Shaping a minibinder against dephospho-CoA kinase

An arginine in a target loop marks this site, meeting both an aspartate and a tyrosine from the binder's first helix. The target is dephospho-CoA kinase from a Candidatus Lokiarchaeota archaeon, and its partner is an 86-residue minibinder. All structures and binding outcomes here are computed, and none is measured.

Target sequence: MIMKTIWGIVGMPGSGKSQAISYAKDFAPVVVMGDVIREETISRGLDITPENLGKISQELRKIEGKAAIASRCVKKIISLPENIIIVDGIRSMFEVDEFRKQFRIIIIAIHTSDNIRHARLQSRNRADDSINLQTILERDNRELGFGLREVIENADYVINNNGTFQELESQCRKLFQQLAYSKITKE

Starting binder: SAPMSEEMEDVLFNFYDYIYFDDDLAIAVLDFMGEVEREGDLDLNTPAGFLAFLKRAHDKGVLSDKSYAYLEESFREDVADYGLKL

Modelled complex:
């Protein structure tokens, strides 16, 4: 009856994404996309190692498509009784689009001061603005990975993690309370 | 450096997928990638340049023996699968 809502929490490694998810657990259960791959690795009788996880993940995408992991997460989410589900590990718009086929999805990006630092470095190196900008954009593509950059750029909400853990917690809880209230009132 | 081709983008997606399984690995590799880009002697938009980056990351201890063996093999396979040349 009620369409489920996904809170997709995304960010660069080291951005505070894991901390934000720990706060979000008070509001909704978490489905970890990497757990789909861990489960498949175990079902094949393989040890949980980064190498085996990478190989299985790559094989699933080659055989079943770029949204293979998300499709498996959709099946898990459908079986859950909750109306809000947090998803950890979204890395491409192919996955966002797969979730959107059956759910409302809200993307929440956690950003760090490193993006601000990169912009300041560009300001200091102004000898050739157009070439410097192109170089900075190419670095951002490689540092974020293609899929993850696009997801962050399409985020519905952004939390800037530039301060203390207490400040991050406050910002996160305020947003999660707002989103949880909106889900109730849209029912 | 040369603009990155669509095929190279697809190949690198698998690399990022691998390192993002481990936040500590991802941070170390991305930091080192920034260092290599600042040095400017490798073109990370090309298969040859990226393969050389993986070897340098291994030589500097950023990648373990097992991670390097996997990533080198996987990258070479993907380069071939997408019709790219080293």
């Amino acid at each position: 009856m009620i369409m489920k809502t996904i809170w997709g929490i995304v960010g660069m490694p080291g951005s505070g994404k894991s901390q934000a998810i720990s706060y979000a657990k008070d509001f909704a259960p978490v489905v970890v996309m990497g757990d789909v791959i861990r489960e498949e690795t175990i079902s094949r009788g393989l040890d949980i190692t980064p190498e085996n996880l990478g190989k299985i993940s790559q094989e699933l995408r080659k055989i079943e498509g770029k949204a293979a992991i998300a499709s498996r997460c959709v099946k898990k989410i459908i079986s859950l009784p909750e109306n809000i589900i947090i998803v950890d590990g979204i890395r491409s718009m192919f996955e966002v689009d797969e979730f959107r086929k059956q759910f409302r999805i809200i993307i929440i990006a956690i950003h760090t001061s490193d993006n601000i630092r990169h912009a300041r470095l560009q300001s200091r190196n102004r000898a050739d603005d157009s070439i410097n900008l192109q170089t900075i954009l190419e670095r951002d593509n490689r540092e974020l990975g293609f899929g993850l950059r696009e997801v962050i750029e399409n985020a519905d909400y952004v939390i800037n993690n530039n301060g203390t853990f207490q400040e991050l917690e406050s910002q996160c809880r305020k947003l999660f309370q707002q989103l949880a209230y909106s889900k109730i009132t849209k029912e | 450096s040369a603009p990155m081709s669509e095929e190279m983008e697809d190949v690198l997606f698998n690399f990022y997928d691998y390192i993002y399984f481990d936040d500590d690995l991802a941070i170390a590799v991305l930091d080192f990638m920034g260092e290599v880009e600042r040095e400017g002697d490798l073109d990370l938009n090309t298969p040859a340049g990226f393969l050389a980056f993986l070897k340098r990351a291994h030589d500097k201890g950023v990648l373990s023996d097992k991670s390097y063996a996997y990533l080198e093999e996987s990258f070479r396979e993907d380069v071939a699968d997408y019709g790219l040349k080293l």

Each candidate carries changes to the binder and is compared with its parent, the best design so far.

Q: Is predicted binding preserved in the Met4→Ile candidate?

A: Yes, essentially preserved, and the parent stays. This loop methionine only grazes target Arg142, and isoleucine makes no lasting contact. Elsewhere, binder Leu12 gains target Phe146 while binder Ala26 loses target Pro13.

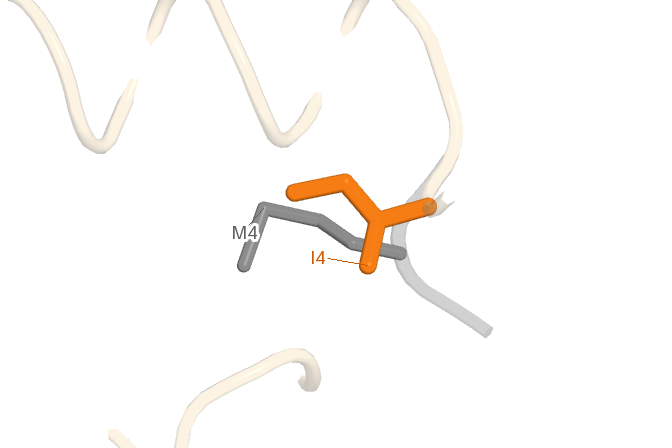
Met4→Ile, with the old binder overlaid on the new pose, the old side chain gray, the new orange, and no target residue (otherwise blue) near enough to draw. Here and below, any dashes link polar atoms that lie close in one sampled model; the text goes by what most predictions agree on, which may be fewer bonds.

Q: Would Phe21→Glu with Tyr70→Lys be a gain or a loss for binding?

A: A predicted loss. Phe21 in helix 1 rests against target Ile37 and Leu53, while Tyr70 in helix 4 covers target Glu51, Gly54 and Lys55. The candidate has no reliable pose, but charged side chains plausibly replace this ring packing poorly.

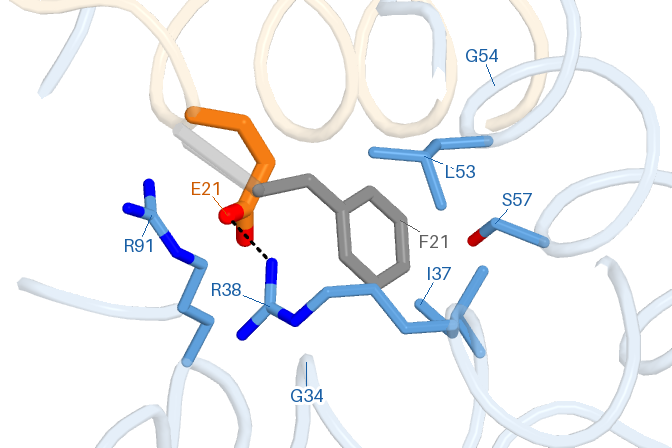
Phe21→Glu near target Ile37, Leu53 and Arg91.

Q: If you try Tyr16→Phe with Tyr70→Phe, what would you anticipate?

A: Essentially no change in predicted binding, so neither is kept. Position 16 in helix 1 moves from target Arg142 and Gly145 to Phe146. Phe70 retains its packing but loses hydrogen bonds to the backbone of target Gly54 and Lys55, suggesting the hydroxyl is dispensable.

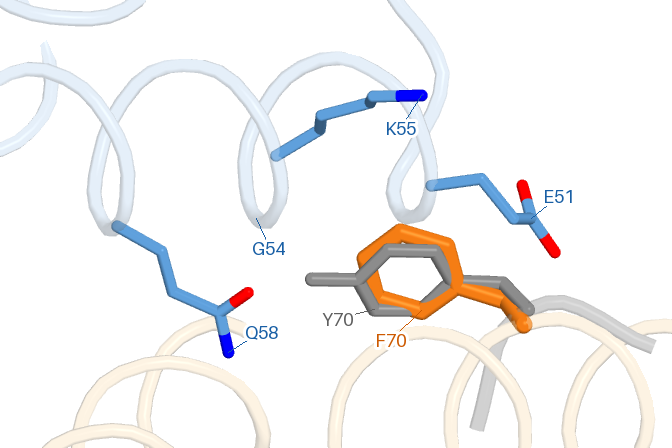
Tyr70→Phe beside target Glu51, Gly54, Lys55 and Gln58.

Q: Does Met4→Ile with Tyr20→Gly make this a better binder?

A: No, it is predicted to be worse. Tyr20 in helix 1 lies against target Pro13 and Arg91, with a backbone hydrogen bond to the arginine. No dependable pose emerges. Since Met4→Ile alone is neutral, the likely cause is glycine, which removes the ring and tends to loosen helices.

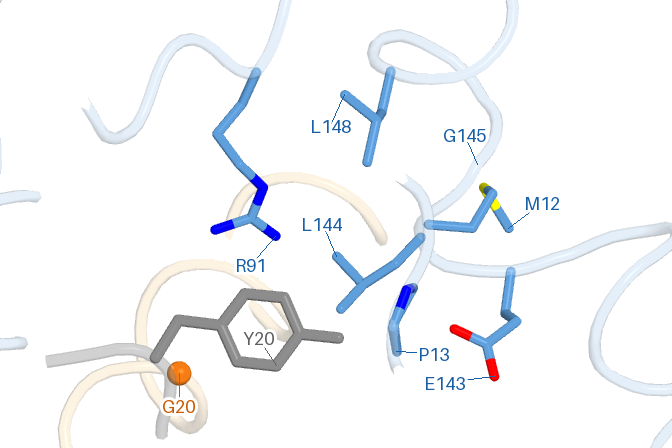
Tyr20→Gly near target Met12, Pro13 and Arg91.

Q: Is it correct that the Tyr18→Val candidate outperforms the parent?

A: Incorrect; predicted binding is on par. Tyr18 in helix 1 leans on target Pro50, whereas valine only brushes Pro50 and Gly54. Binder Tyr70 shifts toward that proline and binder Asn14 gains a hydrogen bond to target Arg61, perhaps compensating.

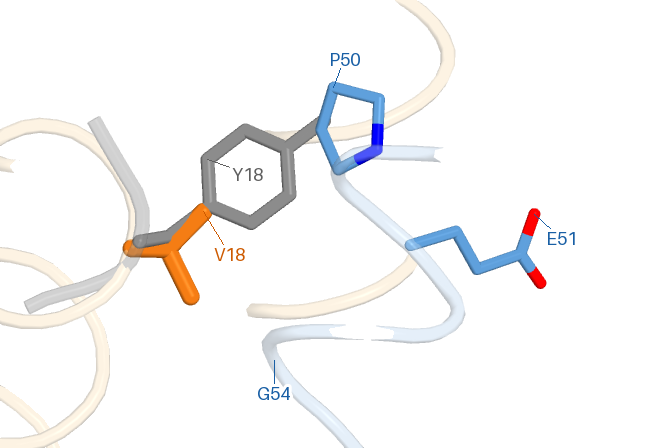
Tyr18→Val beside target Pro50, Glu51 and Gly54.

Q: Does Asp23→Asn with Tyr70→Gln reduce affinity?

A: Yes, it reduces predicted affinity. Asp23 in helix 2 scarcely reaches target Ser18, whereas Tyr70 lies along a target helix. Losing the ring seems the likelier cause, though the changes are not separated and the candidate's placement is uncertain.

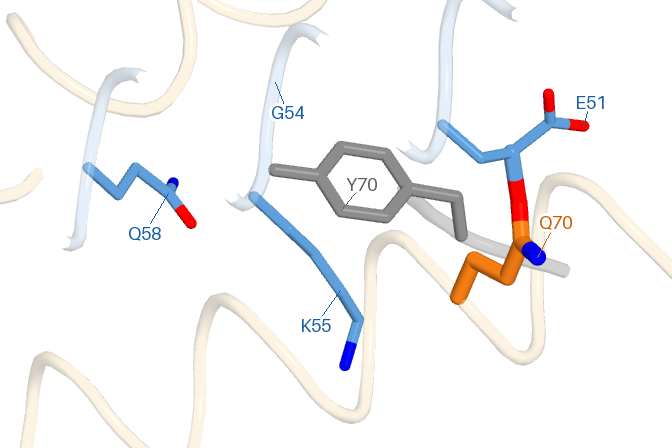
Tyr70→Gln beside target Glu51, Gly54, Lys55 and Gln58.

Q: Is binding preserved with Phe13→Gln and Tyr70→Gln?

A: No, predicted binding is reduced. Phe13 in helix 1 presses against target Arg61, and Tyr70 against the helix around target Gly54. Flexible, polar glutamine probably replaces these broad faces poorly, although there is no trustworthy pose to inspect.

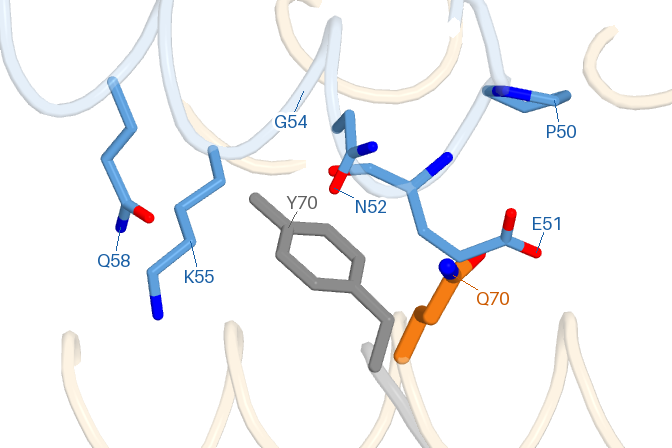
Tyr70→Gln, overlaid on the parent's pose, near target Glu51, Gly54 and Lys55.

Q: Would Phe13→Met with Lys66→Ala be a gain or a loss?

A: Neither, by prediction. Methionine still meets target Arg61, and alanine in helix 4 still meets target Glu51. Position 13 apparently accepts another sizeable nonpolar group, and the charge of binder Lys66 seems unnecessary.

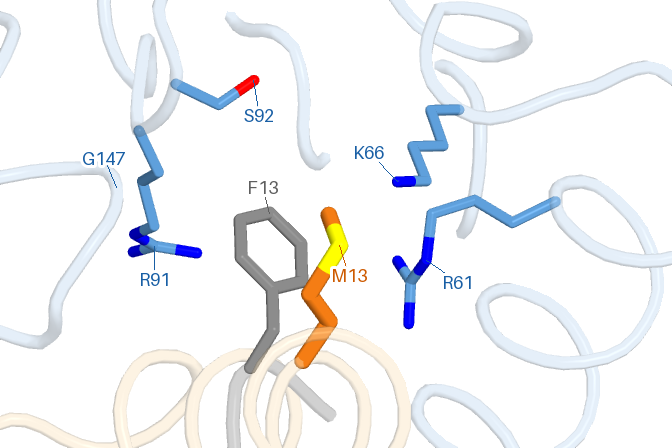
Phe13→Met near target Arg61, Arg91 and Ser92.

Q: What would you anticipate from Phe13→Tyr with Tyr70→Phe?

A: A predicted improvement, and this candidate becomes the parent. Tyr13 keeps the contact with target Arg61, while Phe70 covers target Glu51, Gly54 and Lys55 without the former hydrogen bonds. These contacts do not explain the gain, and neither change is tested alone.

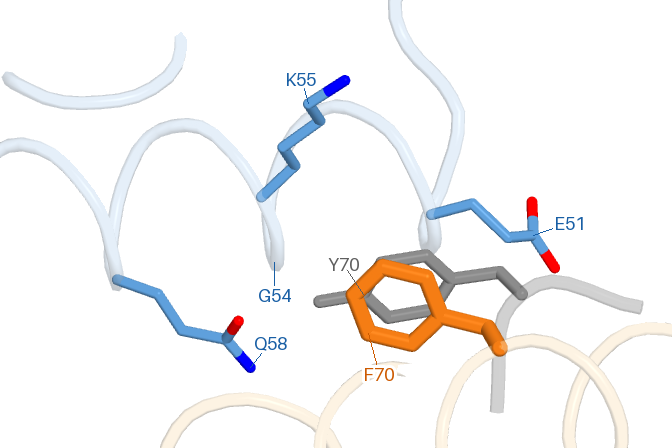
Tyr70→Phe with target Glu51, Gly54, Lys55 and Gln58.

Q: Does Ile27→Asn make this a better binder?

A: No, it is predicted to be far worse. In this parent, Ile27 in helix 2 nestles against target Leu121. With asparagine, the binder cannot be placed reliably. This single change suggests that a small polar amide cannot supply the hydrophobic packing needed here.

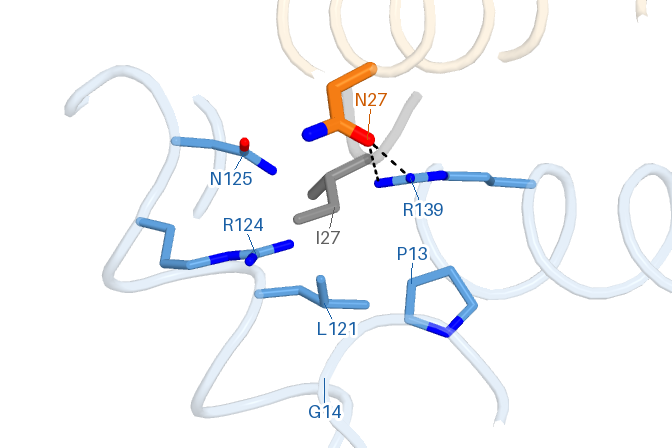
Ile27→Asn near target Pro13, Gly14 and Leu121.

Q: Is it correct that Ser67→Lys with Phe70→His outperforms the parent?

A: Incorrect; it is predicted to underperform badly. Ser67 in helix 4 skims target Glu51, which Phe70 covers along with target Gly54 and Lys55. The new pose is unresolved. Histidine may be too small and polar a ring, but the long, charged lysine could also be responsible.

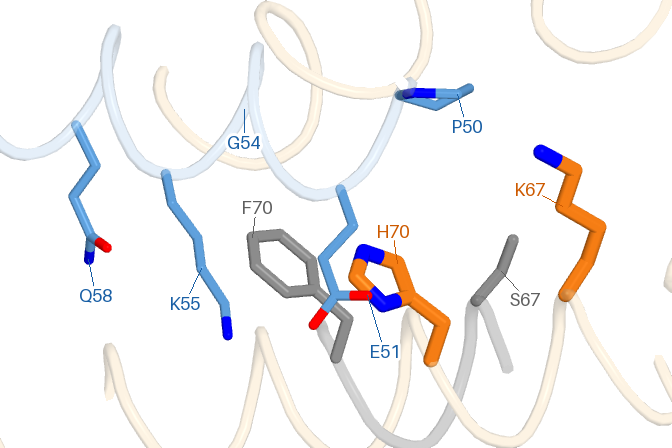
Phe70→His and Ser67→Lys near target Pro50, Glu51, Gly54 and Lys55.

Q: Does Asp23→Leu with Ala28→Asp reduce affinity?

A: Yes, predicted affinity falls sharply. Both sit in helix 2, where Asp23 now grazes target Pro13 and Ala28 has no persistent target partner. These sparse contacts do not explain the drop, and no convincing pose emerges. A charge at position 28 might disturb the binder's own fold.

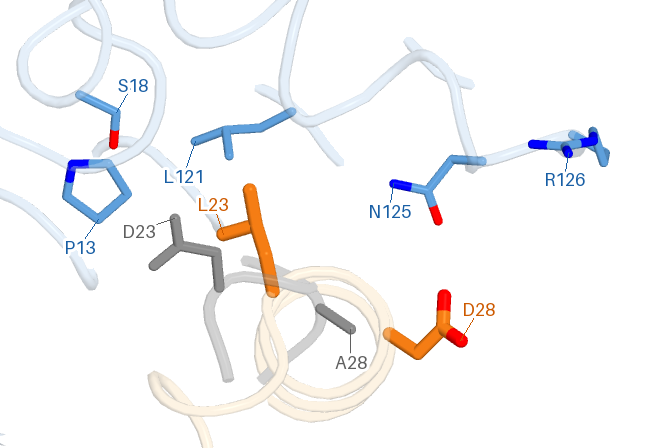
Asp23→Leu and Ala28→Asp with target Pro13, Ser18 and Leu121.

Q: Is binding preserved in the Tyr18→Phe candidate?

A: Preserved and improved, by prediction, so Phe18 is carried forward. In this parent, Tyr18 rests on target Pro50 and hydrogen-bonds to target Glu51. Phenylalanine keeps only the proline contact. Perhaps that bond does not repay the cost of drawing the hydroxyl out of water, while the ring offers packing that valine lacks.

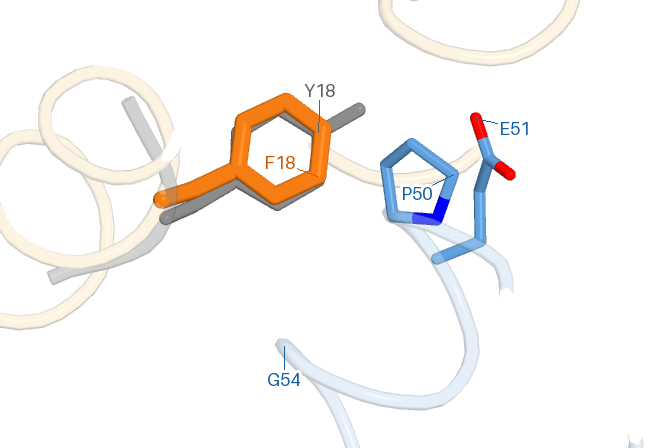
Tyr18→Phe beside target Pro50, Glu51 and Gly54.

Q: Would Tyr13→Phe with Phe70→Lys be a gain or a loss?

A: A large predicted loss. Tyr13 here touches target Arg61 and Ser92, and Phe70 lies over target Gly54. No reliable pose remains. Lysine removes the flat face and puts positive charge near target Lys55, a plausible penalty, though the reversal at position 13 may contribute.

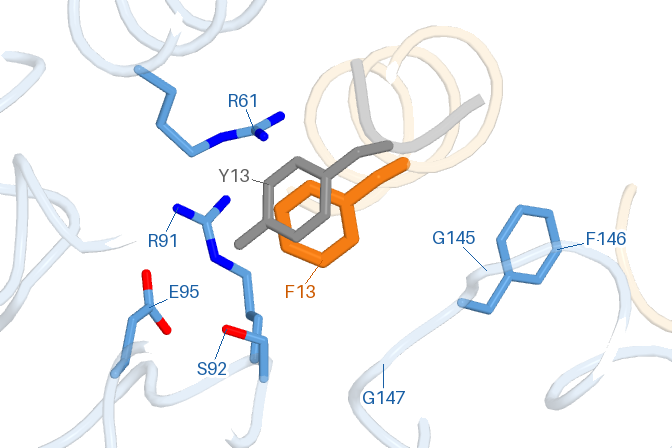
Tyr13→Phe near target Arg61, Ser92 and Glu95.

Q: If you try Tyr16→Gln with Ile27→Trp, what would you anticipate?

A: A decline in predicted binding. Tyr16 contacts target Leu144 and Phe146, and glutamine keeps only Phe146. Ile27 now meets target Pro13, while tryptophan also reaches Gly14 and Leu121. The pose shifts, parting binder Phe18 from target Pro50 and binder Phe70 from target Gly54. Added bulk may be displacing packing elsewhere, though neither change is isolated.

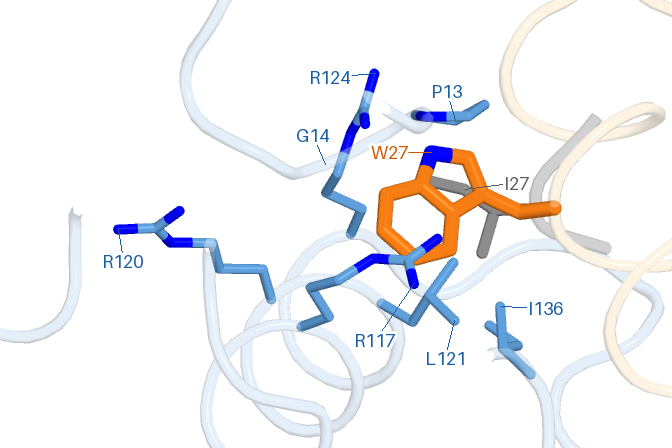
Ile27→Trp near target Pro13, Gly14 and Leu121.

Q: Does Asp17→Glu with Ala28→Ser make this a better binder?

A: No, it is modelled as a worse one. Asp17 in helix 1 hydrogen-bonds to target Ser57 and forms salt bridges with target Arg61 and the loop arginine, Arg91. Glutamate keeps the Ser57 bond and Arg61 bridge but loses Arg91 entirely, suggesting it is too long. Position 28 stays clear of the target, although serine could act through the fold.

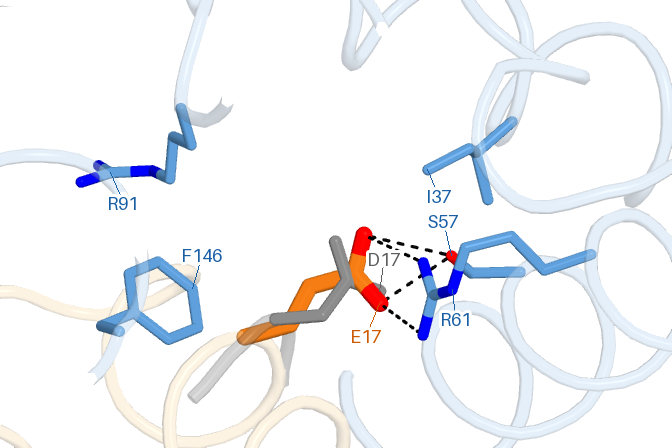
Asp17→Glu among target Ser57, Arg61 and Arg91.

Q: Is it correct that Tyr20→Leu with Phe70→Glu outperforms the parent?

A: Incorrect; its predicted binding is far poorer. Tyr20 here spans target Pro13, Arg91, Gly145 and Leu148, and Phe70 adjoins target Glu51. The candidate's placement is unsettled, but leucine probably fills less space, and glutamate trades a ring for possible repulsion between acids.

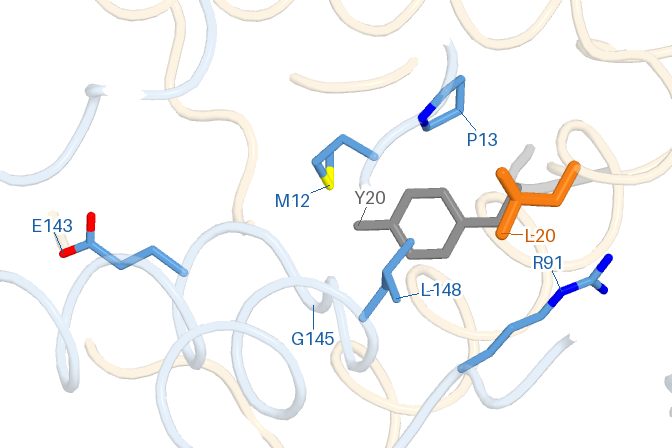
Tyr20→Leu near target Pro13, Arg91, Gly145 and Leu148.

Q: Does Met4→Ile with Phe75→Val reduce affinity?

A: No, it raises predicted affinity, and both changes are kept. Neither position holds a stable target contact before or after, but binder Glu77 gains a salt bridge with target Lys55. Val75 may let helix 4 settle differently. Met4→Ile alone is neutral in the starting design, which hints at Val75 without isolating it in this parent.

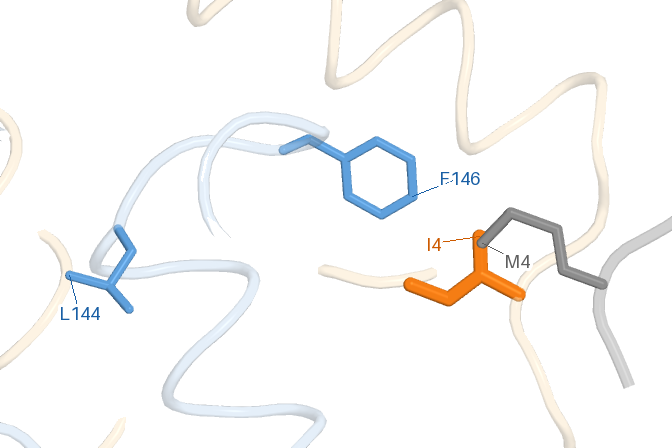
Met4→Ile with target Leu144 and Phe146.

The best design overall carries Met4→Ile, Phe13→Tyr, Tyr18→Phe, Tyr70→Phe and Phe75→Val. It is predicted to bind far better than the start, with moderate confidence in the modelled interface.

Final binder: SAPISEEMEDVLYNFYDFIYFDDDLAIAVLDFMGEVEREGDLDLNTPAGFLAFLKRAHDKGVLSDKSYAFLEESVREDVADYGLKL

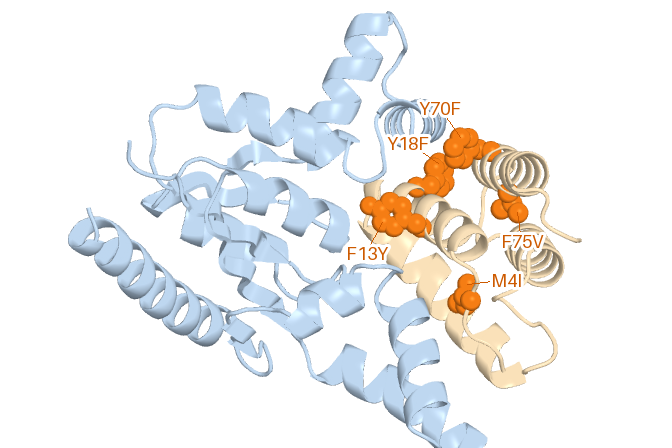
The whole final complex, with the target pale blue, the binder pale orange and side chains that differ from the start as orange spheres.

Against this target, the predictions favor a short acid surrounded by aromatic packing. In binder helix 1, Asp17 links target Ser57, Arg61 and Arg91. Around it, binder Tyr13 meets target Arg61, Phe18 meets target Pro50, Tyr20 meets target Pro13 and Arg91, and Phe21 meets target Ile37 and Leu53. Position 16 appears to accept either tyrosine or phenylalanine. Helix 2 is best served by a medium-sized hydrophobic residue at 27, and helix 4 by phenylalanine or tyrosine at 70, where target Gly54 leaves room for a flat ring. Binder acids at 10, 37, 77, 78 and 81 pair with the target's lysines and arginines, though no candidate tests them.

The predictions most directly disfavor asparagine at 27 and glycine at 20. With less certainty, because the changes come in pairs, they also argue against lengthening Asp17, putting tryptophan at 27, adding charge at 21 or 28, giving up the rings at 16 and 20, or placing lysine, glutamate, glutamine or histidine at 70.